# Mutating a nanobody against an RpiB/LacA/LacB family sugar-phosphate isomerase

The target was an RpiB/LacA/LacB family sugar-phosphate isomerase from an unclassified Spiroplasma.

Target sequence: MKIAIGALNVSKEYYEELVKFIEKELKLTVSSKFVDENIVKVNKKINSLLENKFVDLAVMIEPFGIASFMIGSKNKNVICAPACDELTAKMTKRHNNSNLLIIASAITGLEMAKQISKNFLTTPYDGGRHQVRVDMLKSLLEGE

Starting nanobody, numbered sequentially: EVQLVESGGGLVQAGGSLRLSCVASGIEVEEDVLAWYRQPPGNERDWVATIYEDEIRYADSVKGRFTVSRDNAKNTLYLQMNSLEPEDTATYYCWDFDDRIWGQGTLVTVSS

Backbone model:
């Protein structure tokens, strides 16, 4: 499993601690890392890697999460989830097969972000009836 | 602003070779997911190859005959086309997946 993690410069220290947790505590490989001041540029890179399956999952860290959600929602190959708690992170993986987690660093404390990331990165997709809904959502963008 | 400019197209006999260039500005070719596509006359664009960092993927129809490379100092993506066939006749485009930008294309005509 390959993971991309991106952040804005203003969230760099938060990002560094979260990357350390993912690599050292969760024992997961972060194959692509981006920190930049330009939120659109970082999200385009993450979305491009997910779309082309160069990474399986991604995490985007920015103060509020709204712009990253808007950008990710325009790509039919990205199922982005702005998660603020452990349960939402788990359920978006189980029920929606989300591949991009968005963490609002100005709102979500670092210890909660570690639990959110753990649940998102390690919880499998349930499939089954949920796939019908996921396919319907993907179809909304396929006329492009 | 991001721009991609293809060049190197032309008329070549079957069995010949040709090298296409895609010069980029506004991006660094080593950082983005980049691709070559081609559009045969009267048909839709077909995927040819994709490159990201050291990983390159090819369509089955060109594998073994076409090679993608980069020159980072010139910010240029290349497509080396060998053993050309008349079916390779198309306008060739480079594409940036990150910014979703096409080049204007370069025409390759392979005569028998």
């Amino acid at each position: 499993m390959k993971i991309a993690i991106g952040a804005l410069n203003v969230s760099k220290e938060y990002y560094e601690e979260l990357v350390k947790f993912i690599e050292k505590e969760l024992k997961l490989t972060v194959s692509s890392k981006f920190v930049d001041e330009n939120i659109v540029k970082v999200n385009k890179k993450i979305n491009s890697l997910l779309e082309n399956k160069f990474v399986d999952l991604a995490v985007m860290i920015e103060p509020f999460g709204i712009a990253s959600f808007m950008i990710g929602s325009k790509n039919k190959n990205v199922i982005c989830a702005p998660a603020c708690d452990e349960l939402t992170a788990k359920m978006t993986k189980r029920h929606n097969n989300s591949n991009l987690l968005i963490i609002a660093s100005a709102i979500t404390g670092l210890e909660m972000a570690k639990q959110i990331s753990k649940n998102f990165l390690t919880t499998p997709y349930d499939g089954g009836r949920h796939q019908v809904r996921v396919d319907m959502l993907k179809s909304l963008l396929e006329g492009e | 602003e991001v721009q991609l400019v293809e060049s190197g197209g032309g008329l070549v006999q079957a069995g010949g070779s040709l090298r296409l260039s895609c010069v980029a500005s506004g991006i660094e070719v080593e950082e983005d997911v980049l691709a070559w596509y081609r559009q045969p006359p009267g048909n839709e664009r077909d995927w040819v190859a994709t490159i990201y960092e050291d990983e390159i993927r090819y369509a089955d129809s060109v594998k073994g005959r076409f090679t993608v490379s980069r020159d980072n100092a010139k910010n240029t993506l290349y497509l080396q086309m060998n053993s050309l066939e008349p079916e390779d006749t198309a306008t060739y485009y480079c594409w940036d997946f990150d910014d979703r930008i096409w080049g204007q294309g370069t025409l390759v005509t392979v005569s028998s």

All structures and binding changes described here were computed, not measured.

## R57K

The nanobody's Arg57, in CDR2, hydrogen-bonded to the backbone of target Asn52 and rested against target Phe54. With lysine there, predicted affinity was about the same, and the starting design remained the current lead. Lys57 kept the Phe54 contact but lost the hydrogen bond. A new salt bridge between binder Glu55 and target Lys2 may have compensated.

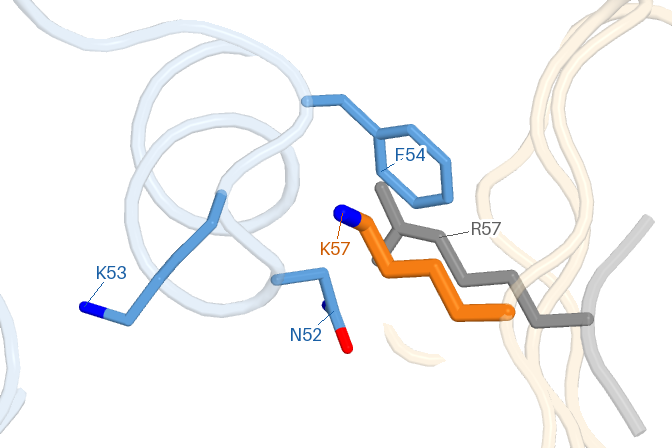
R57K near target Asn52, Lys53 and Phe54, with the old side chain gray, the new one orange and target residues blue. Only one of the repeated predictions is pictured each time, with dashes for its possible hydrogen bonds; the discussion ignores those that don't recur across predictions.

## F97L/D98R/R100I

In CDR3, Phe97 lay against target Glu51 and Asn52, Asp98 bonded to target Lys45 and Ser48, and Arg100 formed a salt bridge with Glu51. Predicted affinity was far lower, and the mutant could not be placed reliably. Removing charge pairs while putting arginine near target lysines was a plausible cause.

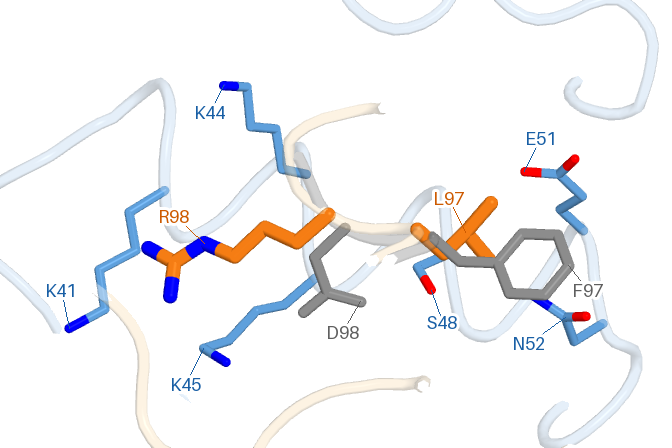
D98R and F97L, overlaid on the earlier pose, near target Lys44, Lys45, Ser48, Glu51 and Asn52.

## Y52V/F97Q/D98Y

This mutant changed Phe97 and Asp98 along with CDR2's Tyr52, which leaned on target Leu49 and Phe54. It had much lower predicted affinity and no dependable binding position. Valine probably covered that hydrophobic patch poorly, but the mutations could not be judged separately.

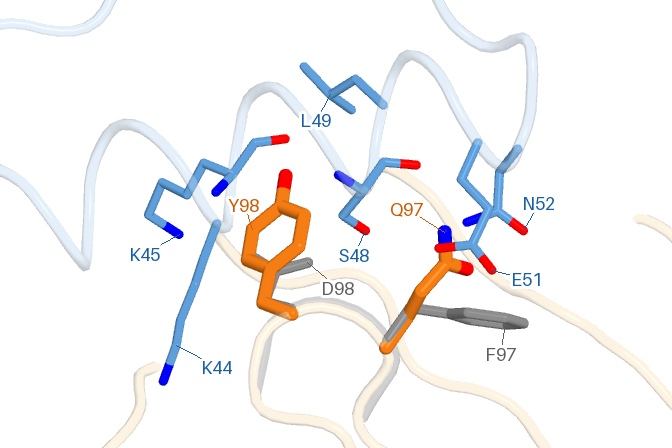
D98Y and F97Q, overlaid on the earlier pose, near target Lys45, Ser48, Glu51 and Asn52.

## F97N

Here only Phe97, the ring against target Glu51 and Asn52, was replaced. Predicted affinity was higher, making this mutant the current lead. Asn97 hydrogen-bonded to target Ser48 and Glu51, suggesting that a small amide suited this polar helix face better than a ring. Binder Tyr52 also gained a hydrogen bond to target Ser32, and binder Glu55 paired with target Lys2.

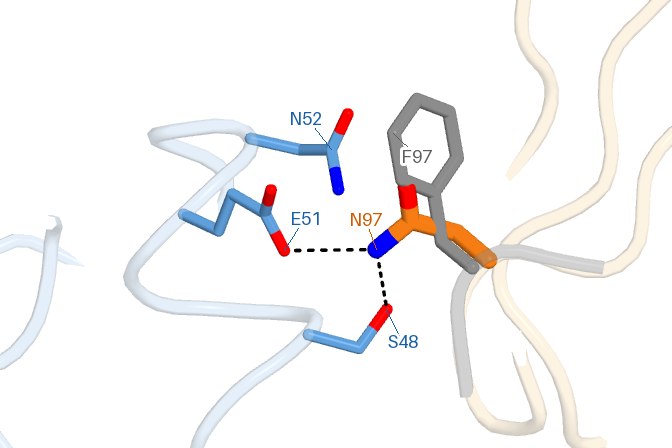
F97N beside target Ser48, Glu51 and Asn52.

## Y52R/E55R/R57I

These CDR2 residues all touched target Phe54. Tyr52 also reached target Ser32 and Leu49, Glu55 paired with Lys2, and Arg57 bonded to the backbone of Asn52 and Lys53. Replacing them left predicted affinity far lower and the binding mode uncertain. Arg55 may have repelled Lys2, and isoleucine's side chain could not supply Arg57's hydrogen bonds.

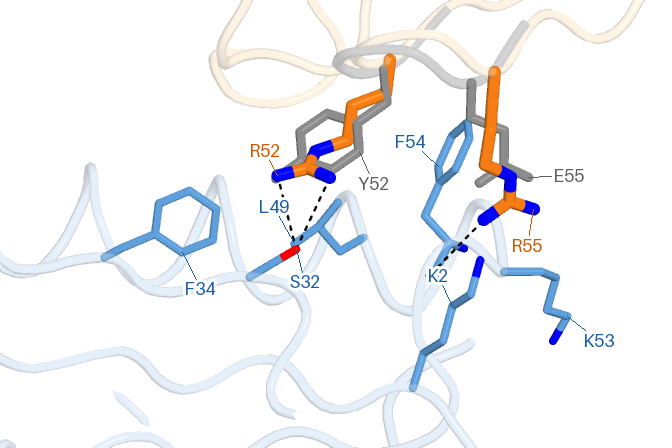
Y52R and E55R among target Lys2, Ser32, Leu49 and Phe54.

## E53R

CDR2's Glu53 had no consistent contact with the target. Arginine gave higher predicted affinity, and E53R joined F97N in the current lead. Arg53 hydrogen-bonded to the backbone of target Ser31, probably because it was long and could donate a bond that glutamate could not. The gain came despite binder Glu31 losing its salt bridge with target Lys45.

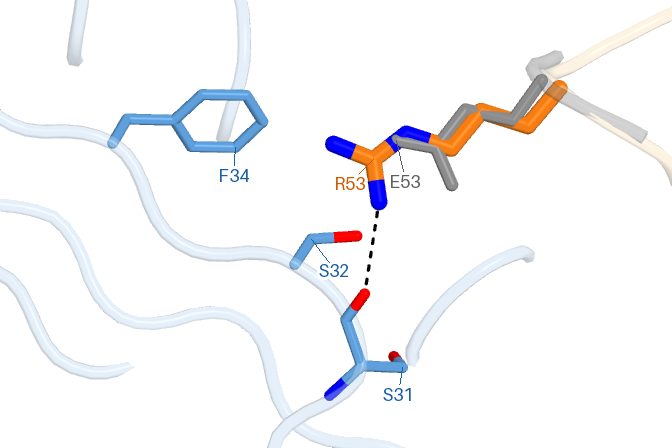
E53R near target Ser31, Ser32 and Phe34.

## Y52I/R53S/R57Q

Tyr52 bonded to target Ser32 and covered Leu49 and Phe54, while Arg53 and Arg57 held the target's backbone. Predicted affinity came out much lower, with no trustworthy placement. The shorter side chains may have fallen short of those partners, though no single mutation could be blamed.

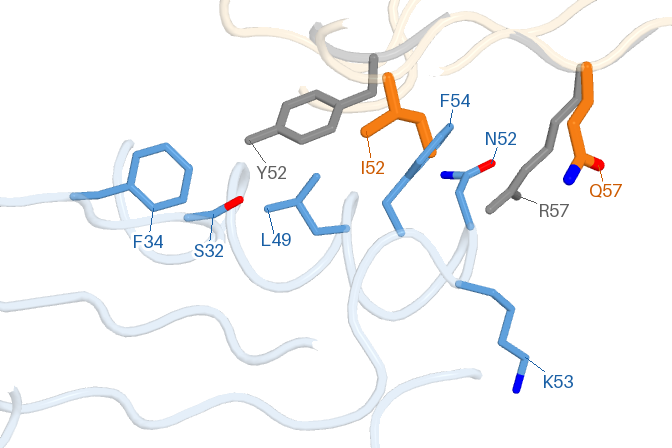
Y52I and R57Q, overlaid on the earlier pose, near target Ser32, Leu49, Asn52, Lys53 and Phe54.

## N97E

Asn97 hydrogen-bonded to target Ser48 and Glu51. Glutamate in its place made predicted affinity far lower. Glu97 still bonded to Ser48 but brought a negative charge close to Glu51, and repulsion likely unsettled the interface. Binder Asp32 lost its salt bridge with target Lys45, and binder Val33 lost contact with Ser48 and Asn52.

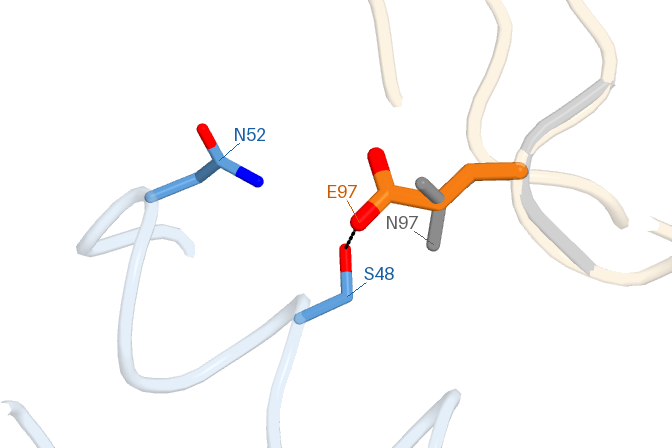
N97E near target Ser48 and Asn52, with the old binder overlaid on the new pose.

## D98Y

Asp98 formed a salt bridge with target Lys45 and a hydrogen bond with Ser48. The tyrosine mutant's predicted affinity was much lower. Tyr98 lay along target Lys41, Lys44 and Lys45 without either bond, and binder Glu31 lost its backbone hydrogen bond to Lys45. The bulky ring may have fitted poorly against this helix.

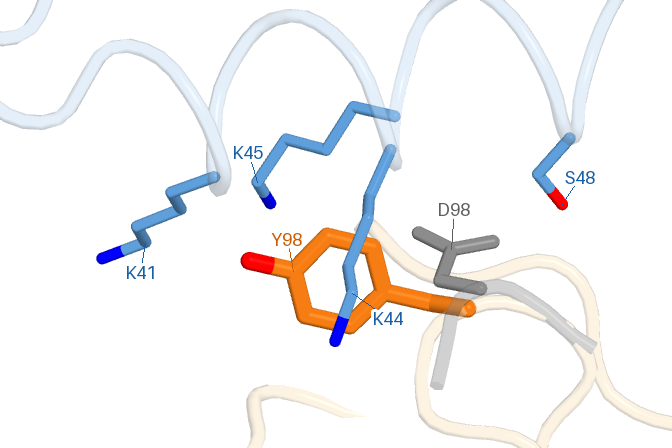
D98Y among target Lys41, Lys44, Lys45 and Ser48.

## R57L/N97Y/D98E

Arg57 held the target's backbone at Asn52 and Lys53, Asn97 bonded to target Ser48 and Glu51, and Asp98 to Lys45 and Ser48. Together these mutations gave far lower predicted affinity. Leu57 kept only the Phe54 contact, Tyr97 bonded to Asn52 instead, and Glu98 retained the Lys45 salt bridge but not the Ser48 bond. Binder Tyr52 and Arg53 also lost their hydrogen bonds, so a broadly disrupted polar network was the likely cause.

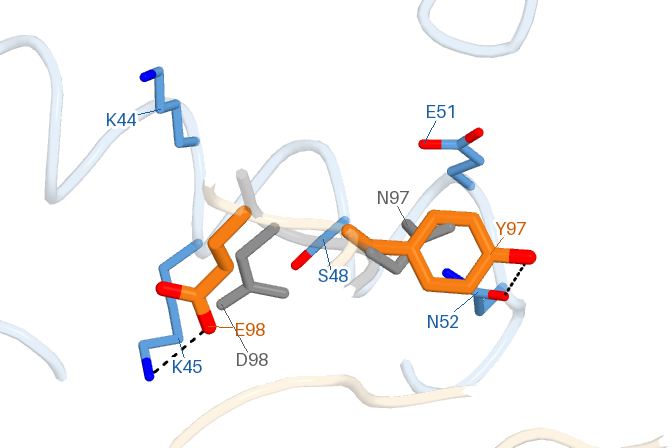
D98E and N97Y near target Lys44, Lys45, Ser48, Glu51 and Asn52.

## Y52I

This mutant changed only Tyr52, the partner of target Ser32, Leu49 and Phe54. Predicted affinity was far lower, and the model settled on no reliable complex. Isoleucine is hydrophobic but lacks tyrosine's reach, flat ring and hydroxyl, so greasiness alone was apparently not enough.

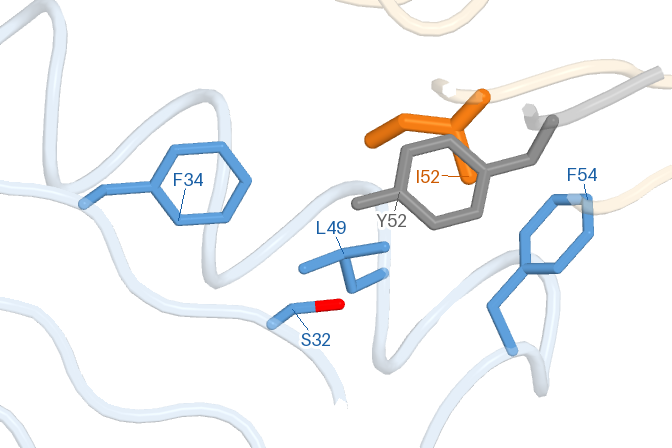
Y52I near target Ser32, Phe34, Leu49 and Phe54.

## D32N/I51W/D98A

CDR1's Asp32 and CDR3's Asp98 both formed salt bridges with target Lys45, and Asp98 also bonded to Ser48. CDR2's Ile51 only grazed target Phe54. The combination had higher predicted affinity and became the current lead.

Asn32 just brushed Lys45, Trp51 remained marginal at Phe54, and Ala98 touched target Lys44. Binder Asn97 added a hydrogen bond to target Asn52, while binder Glu31 lost its backbone bond to Lys45. These contacts did not readily explain the gain, and no mutation could be credited alone. The aspartates' salt bridges were evidently dispensable in this combination, hinting that D98Y had suffered more from bulk than from lost charge.

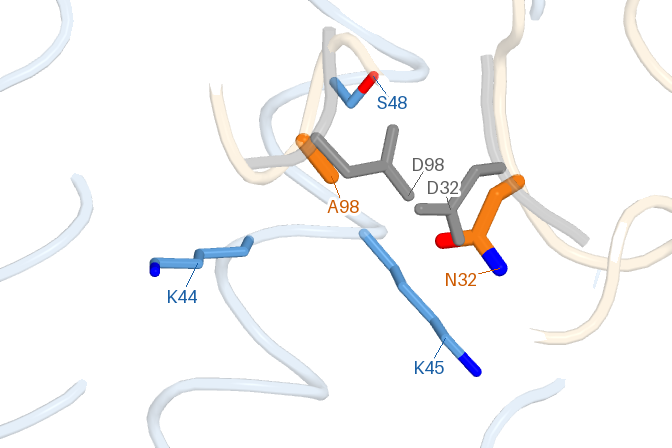
D98A and D32N near target Lys44, Lys45 and Ser48.

## E55M

Glu55 paired with target Lys2 and lay against Phe54. Predicted affinity was lower with methionine. Met55 touched both residues but could not form the salt bridge, which suggested that the charge mattered here.

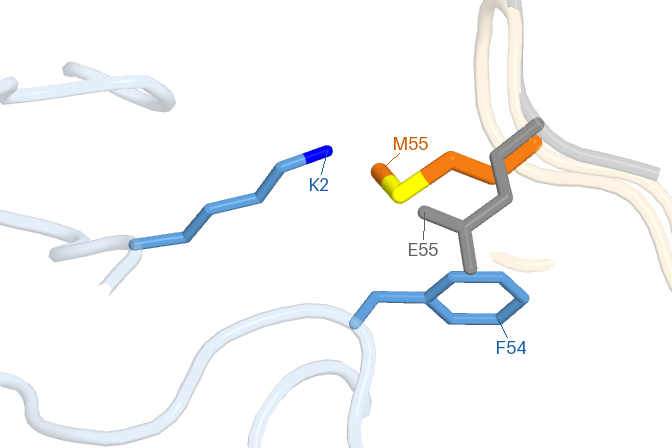
E55M beside target Lys2 and Phe54.

## N97L

In the current lead, Asn97 hydrogen-bonded to target Ser48, Glu51 and Asn52. Leucine brought much lower predicted affinity. Although similar in size, Leu97 merely rested against Asn52, pointing to the amide's hydrogen bonds as the important feature. Binder Val33 also lost contact with Ser48 and Asn52, and binder Arg53 lost its bond to target Ser31.

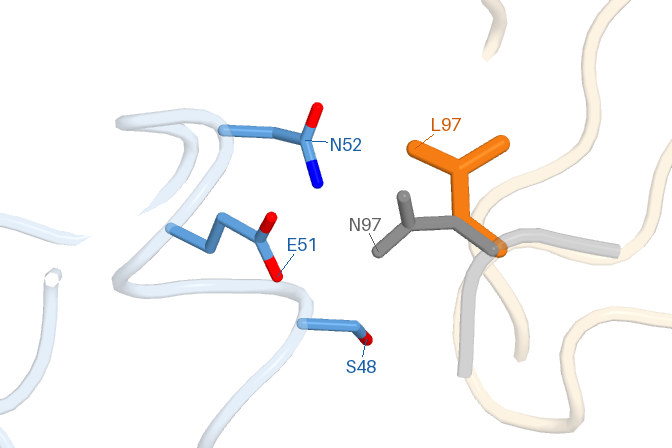
N97L beside target Ser48, Glu51 and Asn52.

## Y52F/E55L/R100Y

Tyr52's hydroxyl bonded to target Ser32, while Glu55 and Arg100 formed salt bridges with target Lys2 and Glu51, respectively. For this mutant, predicted affinity was far lower. Phe52 contacted target Phe34, Leu49 and Phe54, Leu55 touched Phe54, and Tyr100 only skimmed Lys44. Binder Asn97 also lost its bond to Glu51. Nonpolar contact apparently could not replace the missing polar bonds, though each mutation's share was unclear.

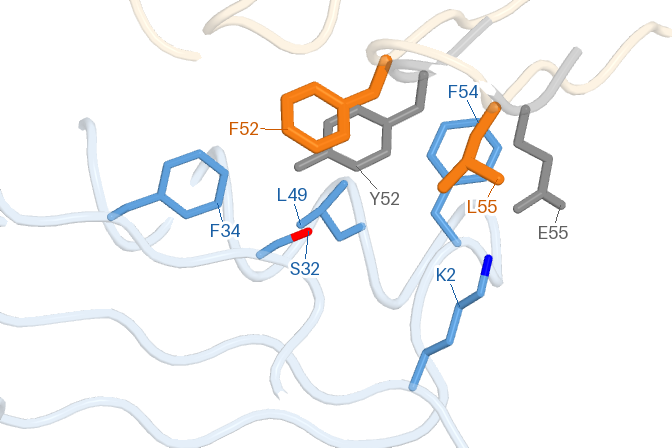
Y52F and E55L near target Lys2, Ser32, Phe34, Leu49 and Phe54.

## What this target wants from a binder

The best design carried D32N/I51W/E53R/F97N/D98A, with a confidently modelled interface and far higher predicted affinity than the start.

Final nanobody: EVQLVESGGGLVQAGGSLRLSCVASGIEVEENVLAWYRQPPGNERDWVATWYRDEIRYADSVKGRFTVSRDNAKNTLYLQMNSLEPEDTATYYCWDNADRIWGQGTLVTVSS

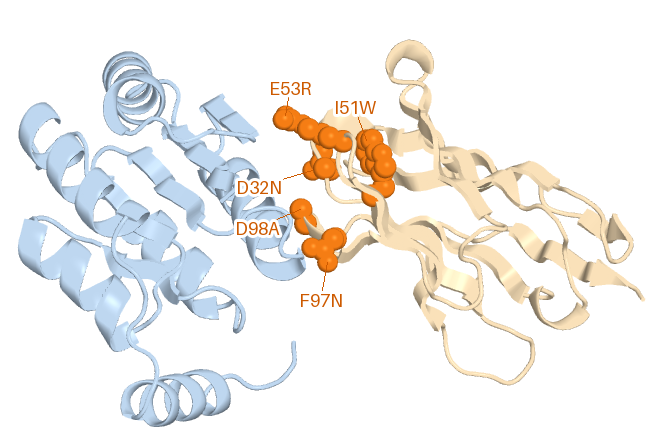
The final complex, with the target pale blue, the binder pale orange and side chains that differ from the start as orange spheres.

The predictions favored a hydrophobic patch surrounded by well-matched polar groups. Binder Val33, Thr50, Tyr52, Glu55 and Arg57 gathered around target Phe54. CDR2 did best with tyrosine at 52 to reach target Leu49 and Ser32, arginine at 53 for the Ser31 backbone, and glutamate at 55 for Lys2. At 57, arginine bonded to the target's backbone, though lysine did about as well in the starting design.

In CDR3, the predictions favored asparagine at 97, a small neutral amide able to bond with target Ser48, Glu51 and Asn52. Position 98 accepted aspartate or, alongside other mutations, alanine. In the final model, binder Glu31, Asp99 and Arg100 paired with target Lys45, Lys44 and Glu51, respectively, though none was tested alone.

The modelled results argued against a negative or hydrophobic side chain at binder position 97, a bulky ring at 98, an aliphatic replacement for Tyr52, and giving up the charge at 55.